# Fitting a minibinder to an ABM domain-containing protein

The site on this ABM domain-containing protein mixes nonpolar side chains with several arginines. A binder must cover the oily surface while accommodating charges that are costly to remove from water.

Target sequence: MIVEYLRYSVPDDQQAAFIRDYQAAKEPLLHSPYAISFEIAQCSDEPTQFIIRIEWTSAEDHLKSFRASAEFREFFIHIRPYVGMIAEMRHYQPC

Starting binder, 87 residues: SEEEARLRLMREILIAIYFLGAEILVLGEEELKDGEERRLIARLVDEAAEVIYPEDTPEAVRRFMEENRGDVRRVFRIFARVARARR

Co-folded model of the target and the binder:
Amino acid sequence: MIVEYLRYSVPDDQQAAFIRDYQAAKEPLLHSPYAISFEIAQCSDEPTQFIIRIEWTSAEDHLKSFRASAEFREFFIHIRPYVGMIAEMRHYQPC
Amino acid sequence: SEEEARLRLMREILIAIYFLGAEILVLGEEELKDGEERRLIARLVDEAAEVIYPEDTPEAVRRFMEENRGDVRRVFRIFARVARARR
Repeated sequence: MIVEYLRYSVPDDQQAAFIRDYQAAKEPLLHSPYAISFEIAQCSDEPTQFIIRIEWTSAEDHLKSFRASAEFREFFIHIRPYVGMIAEMRHYQPC
Repeated sequence: SEEEARLRLMREILIAIYFLGAEILVLGEEELKDGEERRLIARLVDEAAEVIYPEDTPEAVRRFMEENRGDVRRVFRIFARVARARR
């Protein structure tokens, strides 16, 4: 199991849509056998900053298997407008 | 600084290659000209992911851009062509 964190910087006028679209993307994401959990959170002090936490079964499952899946396709159509707002995305090994 | 802004732009390009390239390989593969275009996109998607996820250092990002400049331009032309065809 590995954790992915994605950090987004979302302009004020797109935050409501971003939240709505990511909540819609949750459904196909969690239908995948490779995605264990999903969380979205907005920074309380800087509302433009959002963090996404996804638990994956493995880095390879995420980067090879999920990426090639129908679930990735269905997930991506929801988040495609926001890809340019990603400030950071990395895998982290839980300690 | 100007160097930090350049680094952010290069990282945005790598992230775009990863996501948009992966989308085409799953959704729009039949809109590719041939196997060469498919292999090019697949290679750059894999390489971009390996820069972003395990390392994501300024040096790794710059090296990717320097070594792949022509291929990056070609891939974005493919992205634009596919986007026009989907309209």

The binder meets the site mainly through its first two helices and a loop. Each design is compared with the baseline, the best design so far, and its edits are discarded unless stated otherwise. All structures and outcomes are computed, not measured.

## 1. Y18F + A22Y

By the model's reckoning, Y18F + A22Y is a far weaker binder than the baseline. In helix 1, Y18 rests against target L63, R67 and M89, and A22 against target R67 and F72. The variant has no reliable pose. Crowding at position 22 is plausible, but the lost hydroxyl may also matter.

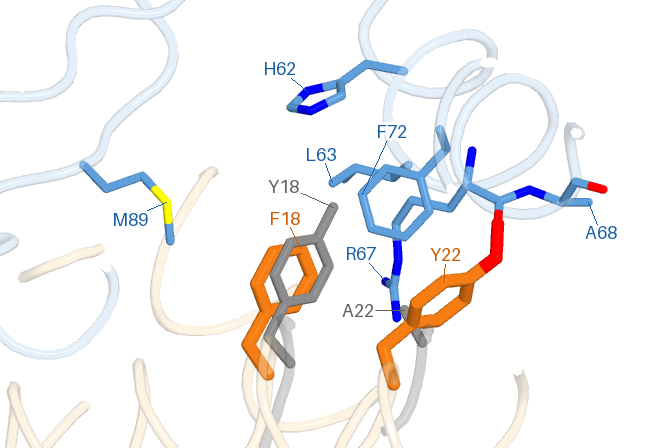
Y18F + A22Y, with old side chains gray, new ones orange, and target residues including L63, R67 and F72 blue. Only one of the repeated predictions is pictured each time, with dashes for its possible hydrogen bonds; a bond that most other predictions lack is treated as absent in the text.

## 2. Y53Q

With Y53Q, interaction with the target is predicted to be strongly disfavoured. Y53, in helix 2, hydrogen-bonds to target E4 and nestles among target H62, L63, M89, R90 and H91. The variant cannot be placed confidently; glutamine probably cannot replace the ring's broad packing surface.

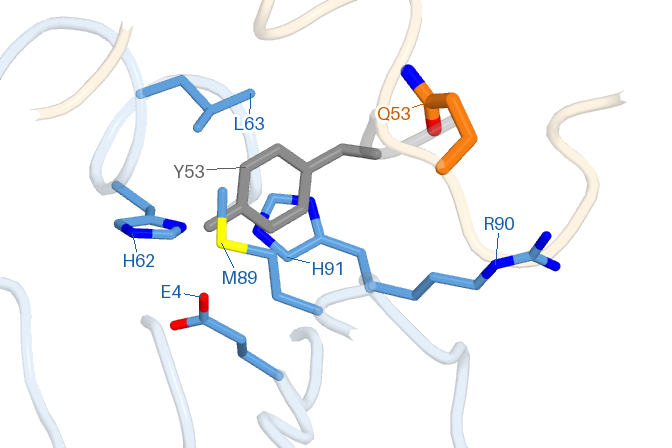
Y53Q laid onto the earlier pose, beside target E4, H62, L63, M89, R90 and H91.

## 3. V45Y + D56Q

The V45Y + D56Q variant is expected to show weaker binding than the baseline. V45, in helix 2, touches target R67, while loop residue D56 forms a salt bridge with target R90. The new pose is uncertain, so neither added bulk nor lost charge can be singled out.

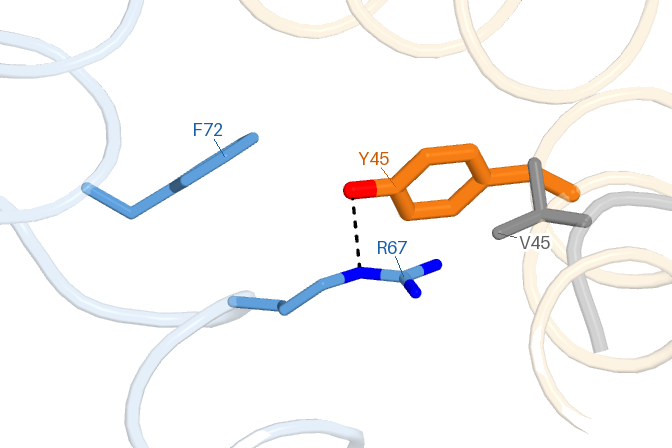
V45Y with target R67 and F72.

## 4. Y18R + E23D

Y18R + E23D yields a binder predicted to grip the target far less firmly. No dependable pose emerges. Arginine may be repelled by target R67, which Y18 contacts. Shortening E23, in helix 1, could also strain its salt bridge to target R80 and its contact with target F76.

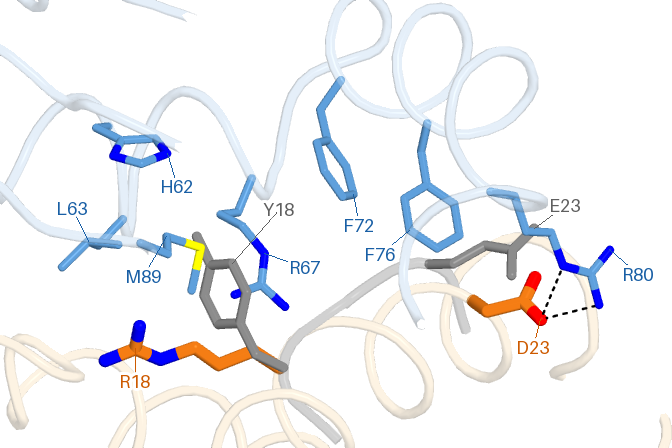
Y18R + E23D with target L63, R67, F76 and R80.

## 5. D56S

The D56S change is computed to be about neutral for binding. Serine gives up the salt bridge and only grazes target R90, and binder L20 loses contact with target F76. The bridge apparently adds little, as is common when water competes for both charges.

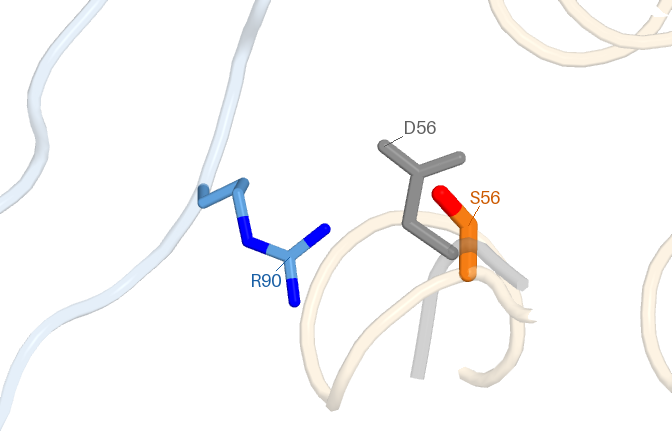
D56S with target R90.

## 6. Y18F + E23A

The model rates Y18F + E23A a weaker binder than the baseline. Phenylalanine keeps the ring but lacks the hydroxyl, and alanine cannot pair with target R80. Without a trustworthy pose, the cost of each remains unresolved.

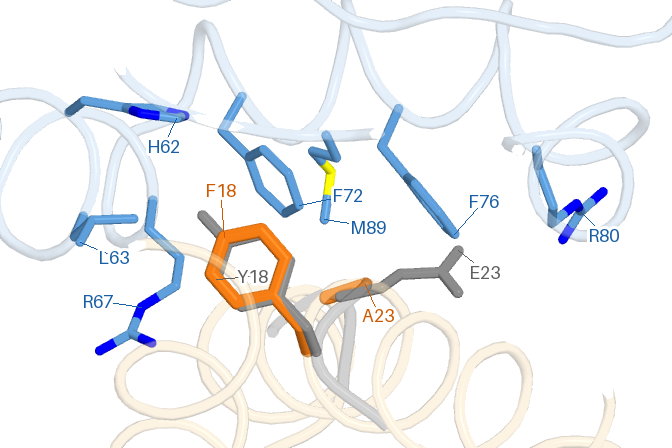
Y18F + E23A with target L63, R67, F76 and R80.

## 7. E23H + D56G

With E23H + D56G, interaction is expected to be heavily disfavoured. The acidic partners of target R80 and R90 both disappear, and the pose is uncertain. Since D56S is tolerated, suspicion falls on E23H, although glycine could also loosen the loop.

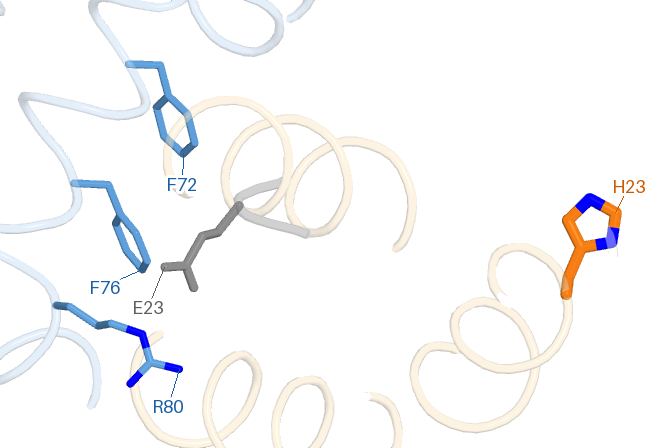
E23H laid onto the earlier pose, beside target F72, F76 and R80.

## 8. R11Y

The R11Y variant is predicted to show stronger binding than the baseline. In helix 1, R11 only brushes target A87, E88 and M89. Tyrosine lies against target E88 and hydrogen-bonds to the backbone of target M89, probably securing the helix to this strand. R11Y is carried forward.

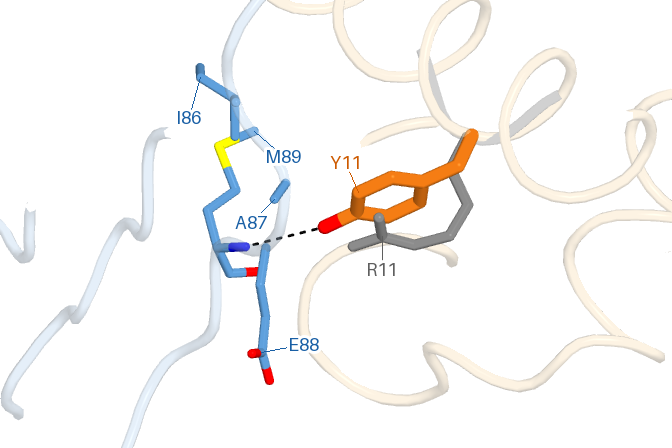
R11Y with target I86, A87, E88 and M89.

## 9. E12R + P54R

E12R + P54R yields a binder modelled to grip more firmly. Position 12, in helix 1, scarcely reaches target G84 before or after, and position 54, in helix 2, has no consistent target contact. The contacts do not explain the gain. Both edits join the baseline.

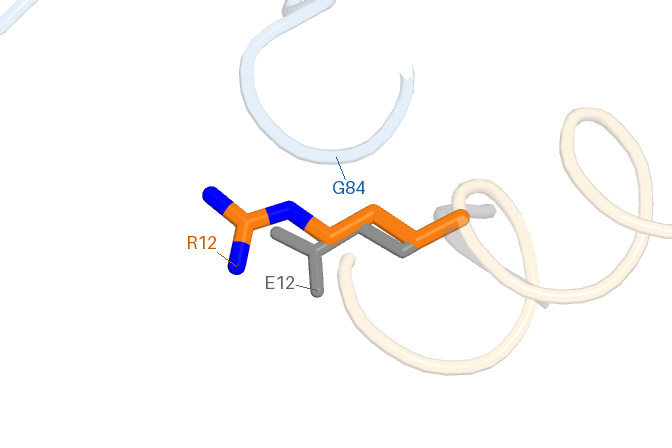
E12R with target G84.

## 10. V45D + I52L

The V45D + I52L change severely hurts predicted binding. In helix 2, D45 gains a salt bridge to target R67, and L52 still touches target M89. However, binder Y18, F19 and L20 lose contact with target L63, F72 and F76, respectively. The new ion pair seemingly cannot repay the disturbed packing of helix 1.

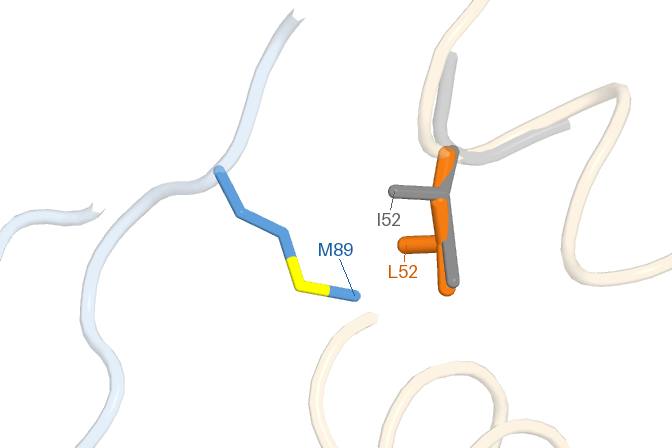
I52L with target M89.

## 11. Y18L

By the model's reckoning, Y18L is a weaker binder than the baseline. Leucine keeps the contact with target R67 but loses target L63, suggesting that the longer aromatic side chain is needed to span both.

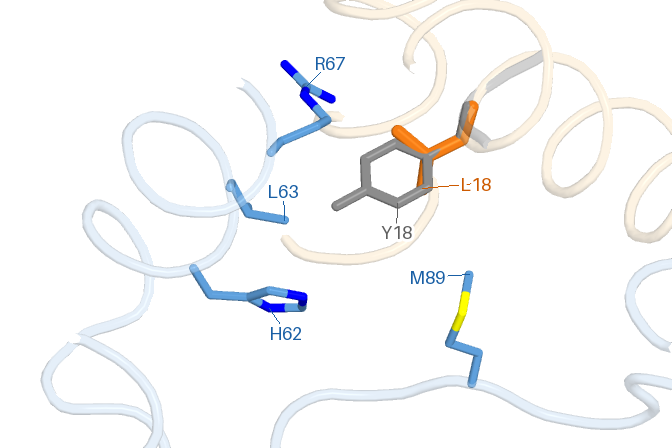
Y18L with target H62, L63, R67 and M89.

## 12. D56N

With D56N, interaction is predicted to be favoured. Asparagine stays against target R90, and a hydrogen bond from the binder's backbone replaces the salt bridge. Serine also removes the charge but brings no gain, so keeping close contact with a neutral residue may be what helps. D56N is retained.

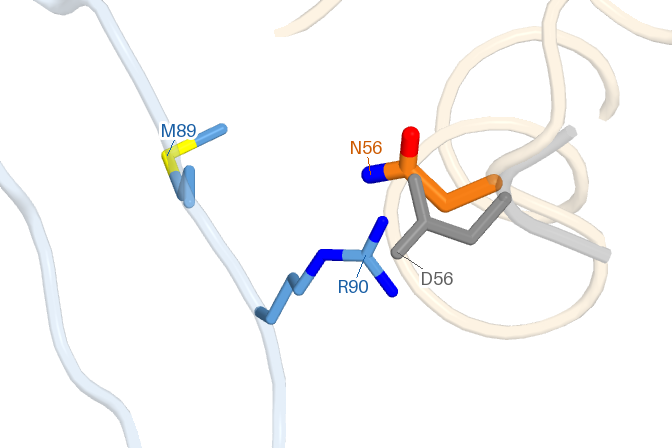
D56N with target M89 and R90.

## 13. A22S

The A22S variant is expected to bind roughly on par with the baseline. Serine touches target R67 and F72 just as alanine does. Its hydroxyl apparently fits without finding a useful partner, and alanine stays.

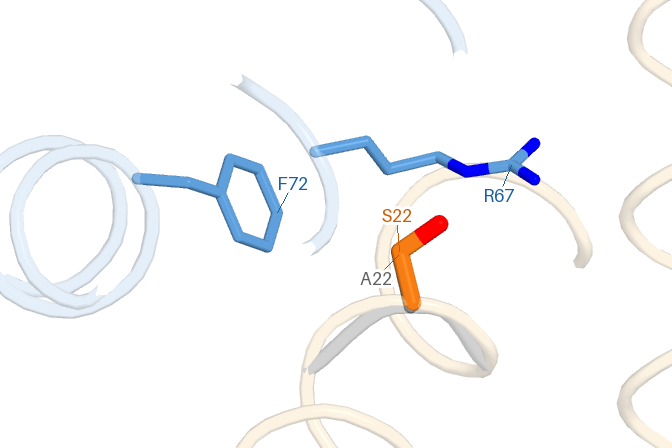
A22S with target R67 and F72.

## 14. L20E + L27S

L20E + L27S yields a binder predicted to grip more firmly. Both helix 1 positions keep their packing and add a polar bond: E20 lies on target F76 and forms a salt bridge with target R80, while S27 hydrogen-bonds to target R73.

Elsewhere, binder R12 gains a hydrogen bond to the backbone of target G84, binder E23 settles against target R73, and binder F19 trades target I86 for I79. Polar partners probably suit these arginines better than leucines do, though neither edit is tested alone. Both enter the baseline.

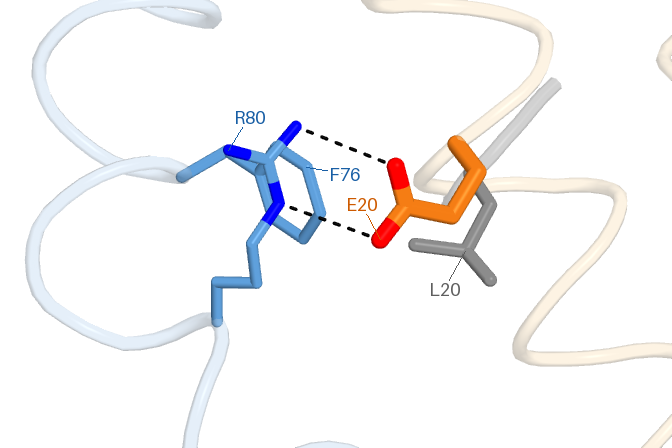
L20E with target F76 and R80.

## 15. E20M + V45R

The E20M + V45R change hurts computed binding. Methionine loses the salt bridge to target R80 and hardly meets target F76, while R45 puts a positive charge beside target R67. Binder E23 also loses its packing and salt bridge with target R73, and binder F19 leaves target I79. Either edit could be responsible.

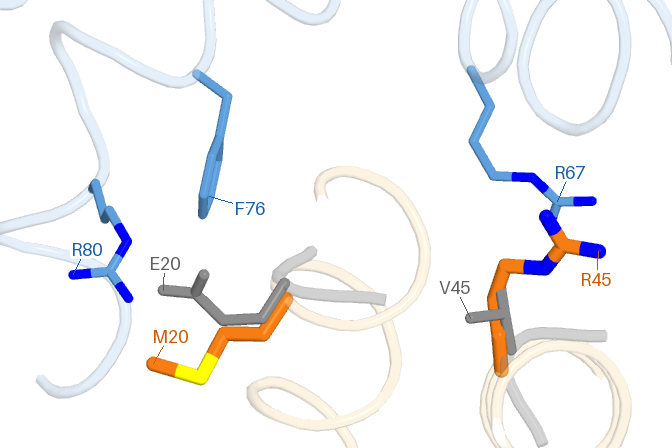
E20M + V45R with target R67, F76 and R80.

## 16. Y53N

The model judges Y53N a weaker binder than the baseline. Asparagine touches only target L63, forfeiting the hydrogen bond to target E4 and the ring's other contacts. Neighbours adjust, with binder I52 reaching target L63 and binder N56 bonding to the backbone of target M89, but apparently cannot compensate. As with glutamine, an amide seems a poor substitute for this ring.

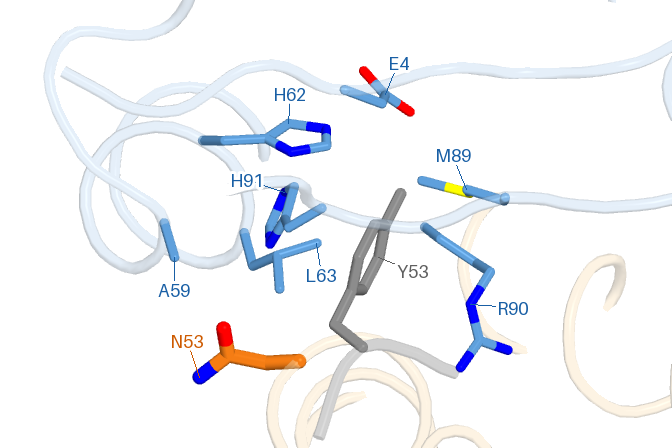
Y53N with target E4, H62, L63, M89, R90 and H91.

## 17. V26F

With V26F, interaction is predicted to be disfavoured. In helix 1, phenylalanine keeps valine's contacts with target A68 and R73 and adds target S69 and A70. Yet binder E23 no longer lies against target R73, so the ring may disrupt the arrangement around that arginine.

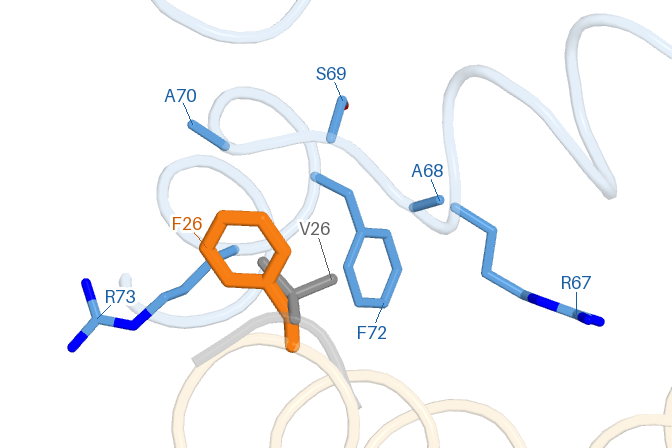
V26F with target A68, S69, A70 and R73.

## What this target wants from a binder

Design 14 is the best overall, carrying R11Y + E12R + L20E + L27S + P54R + D56N. Its interface is modelled with confidence, and its predicted binding is far better than that of the starting binder.

Final sequence: SEEEARLRLMYRILIAIYFEGAEILVSGEEELKDGEERRLIARLVDEAAEVIYRENTPEAVRRFMEENRGDVRRVFRIFARVARARR

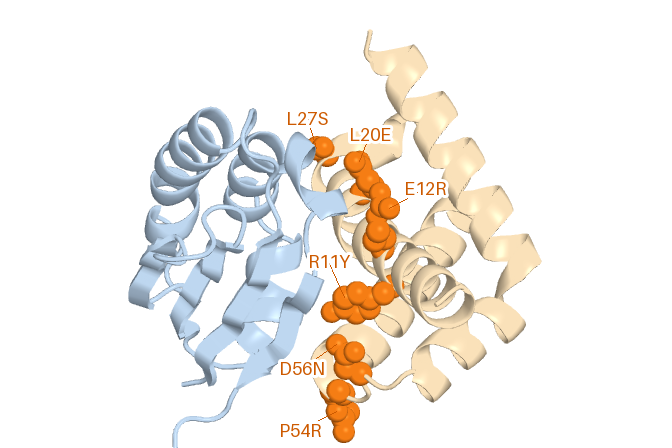
The final complex, with the target pale blue, the binder pale orange, and side chains that differ from the start as orange spheres.

The predictions favour tyrosines at three binder positions: 53 to reach target E4 and pack among its neighbours, 18 to span target L63 and R67, and 11 to bond to the backbone of target M89. Binder I15, F19 and I52 supply further nonpolar contact, though none is varied alone.

Around this core, the favoured design gives the arginines polar partners. Binder E20, E23 and S27 engage target R73 and R80, and binder D46 pairs with target R67. Not every arginine needs an acid: beside target R90, neutral N56 is preferred.

The predictions also favour compact side chains, with alanine or serine at binder position 22 and valine at 26. Valine appears suitable at 45 too, although that evidence comes only from paired edits. They argue against shrinking the tyrosines at 18 and 53, placing positive charge beside target R67, or adding a contact at the expense of existing packing.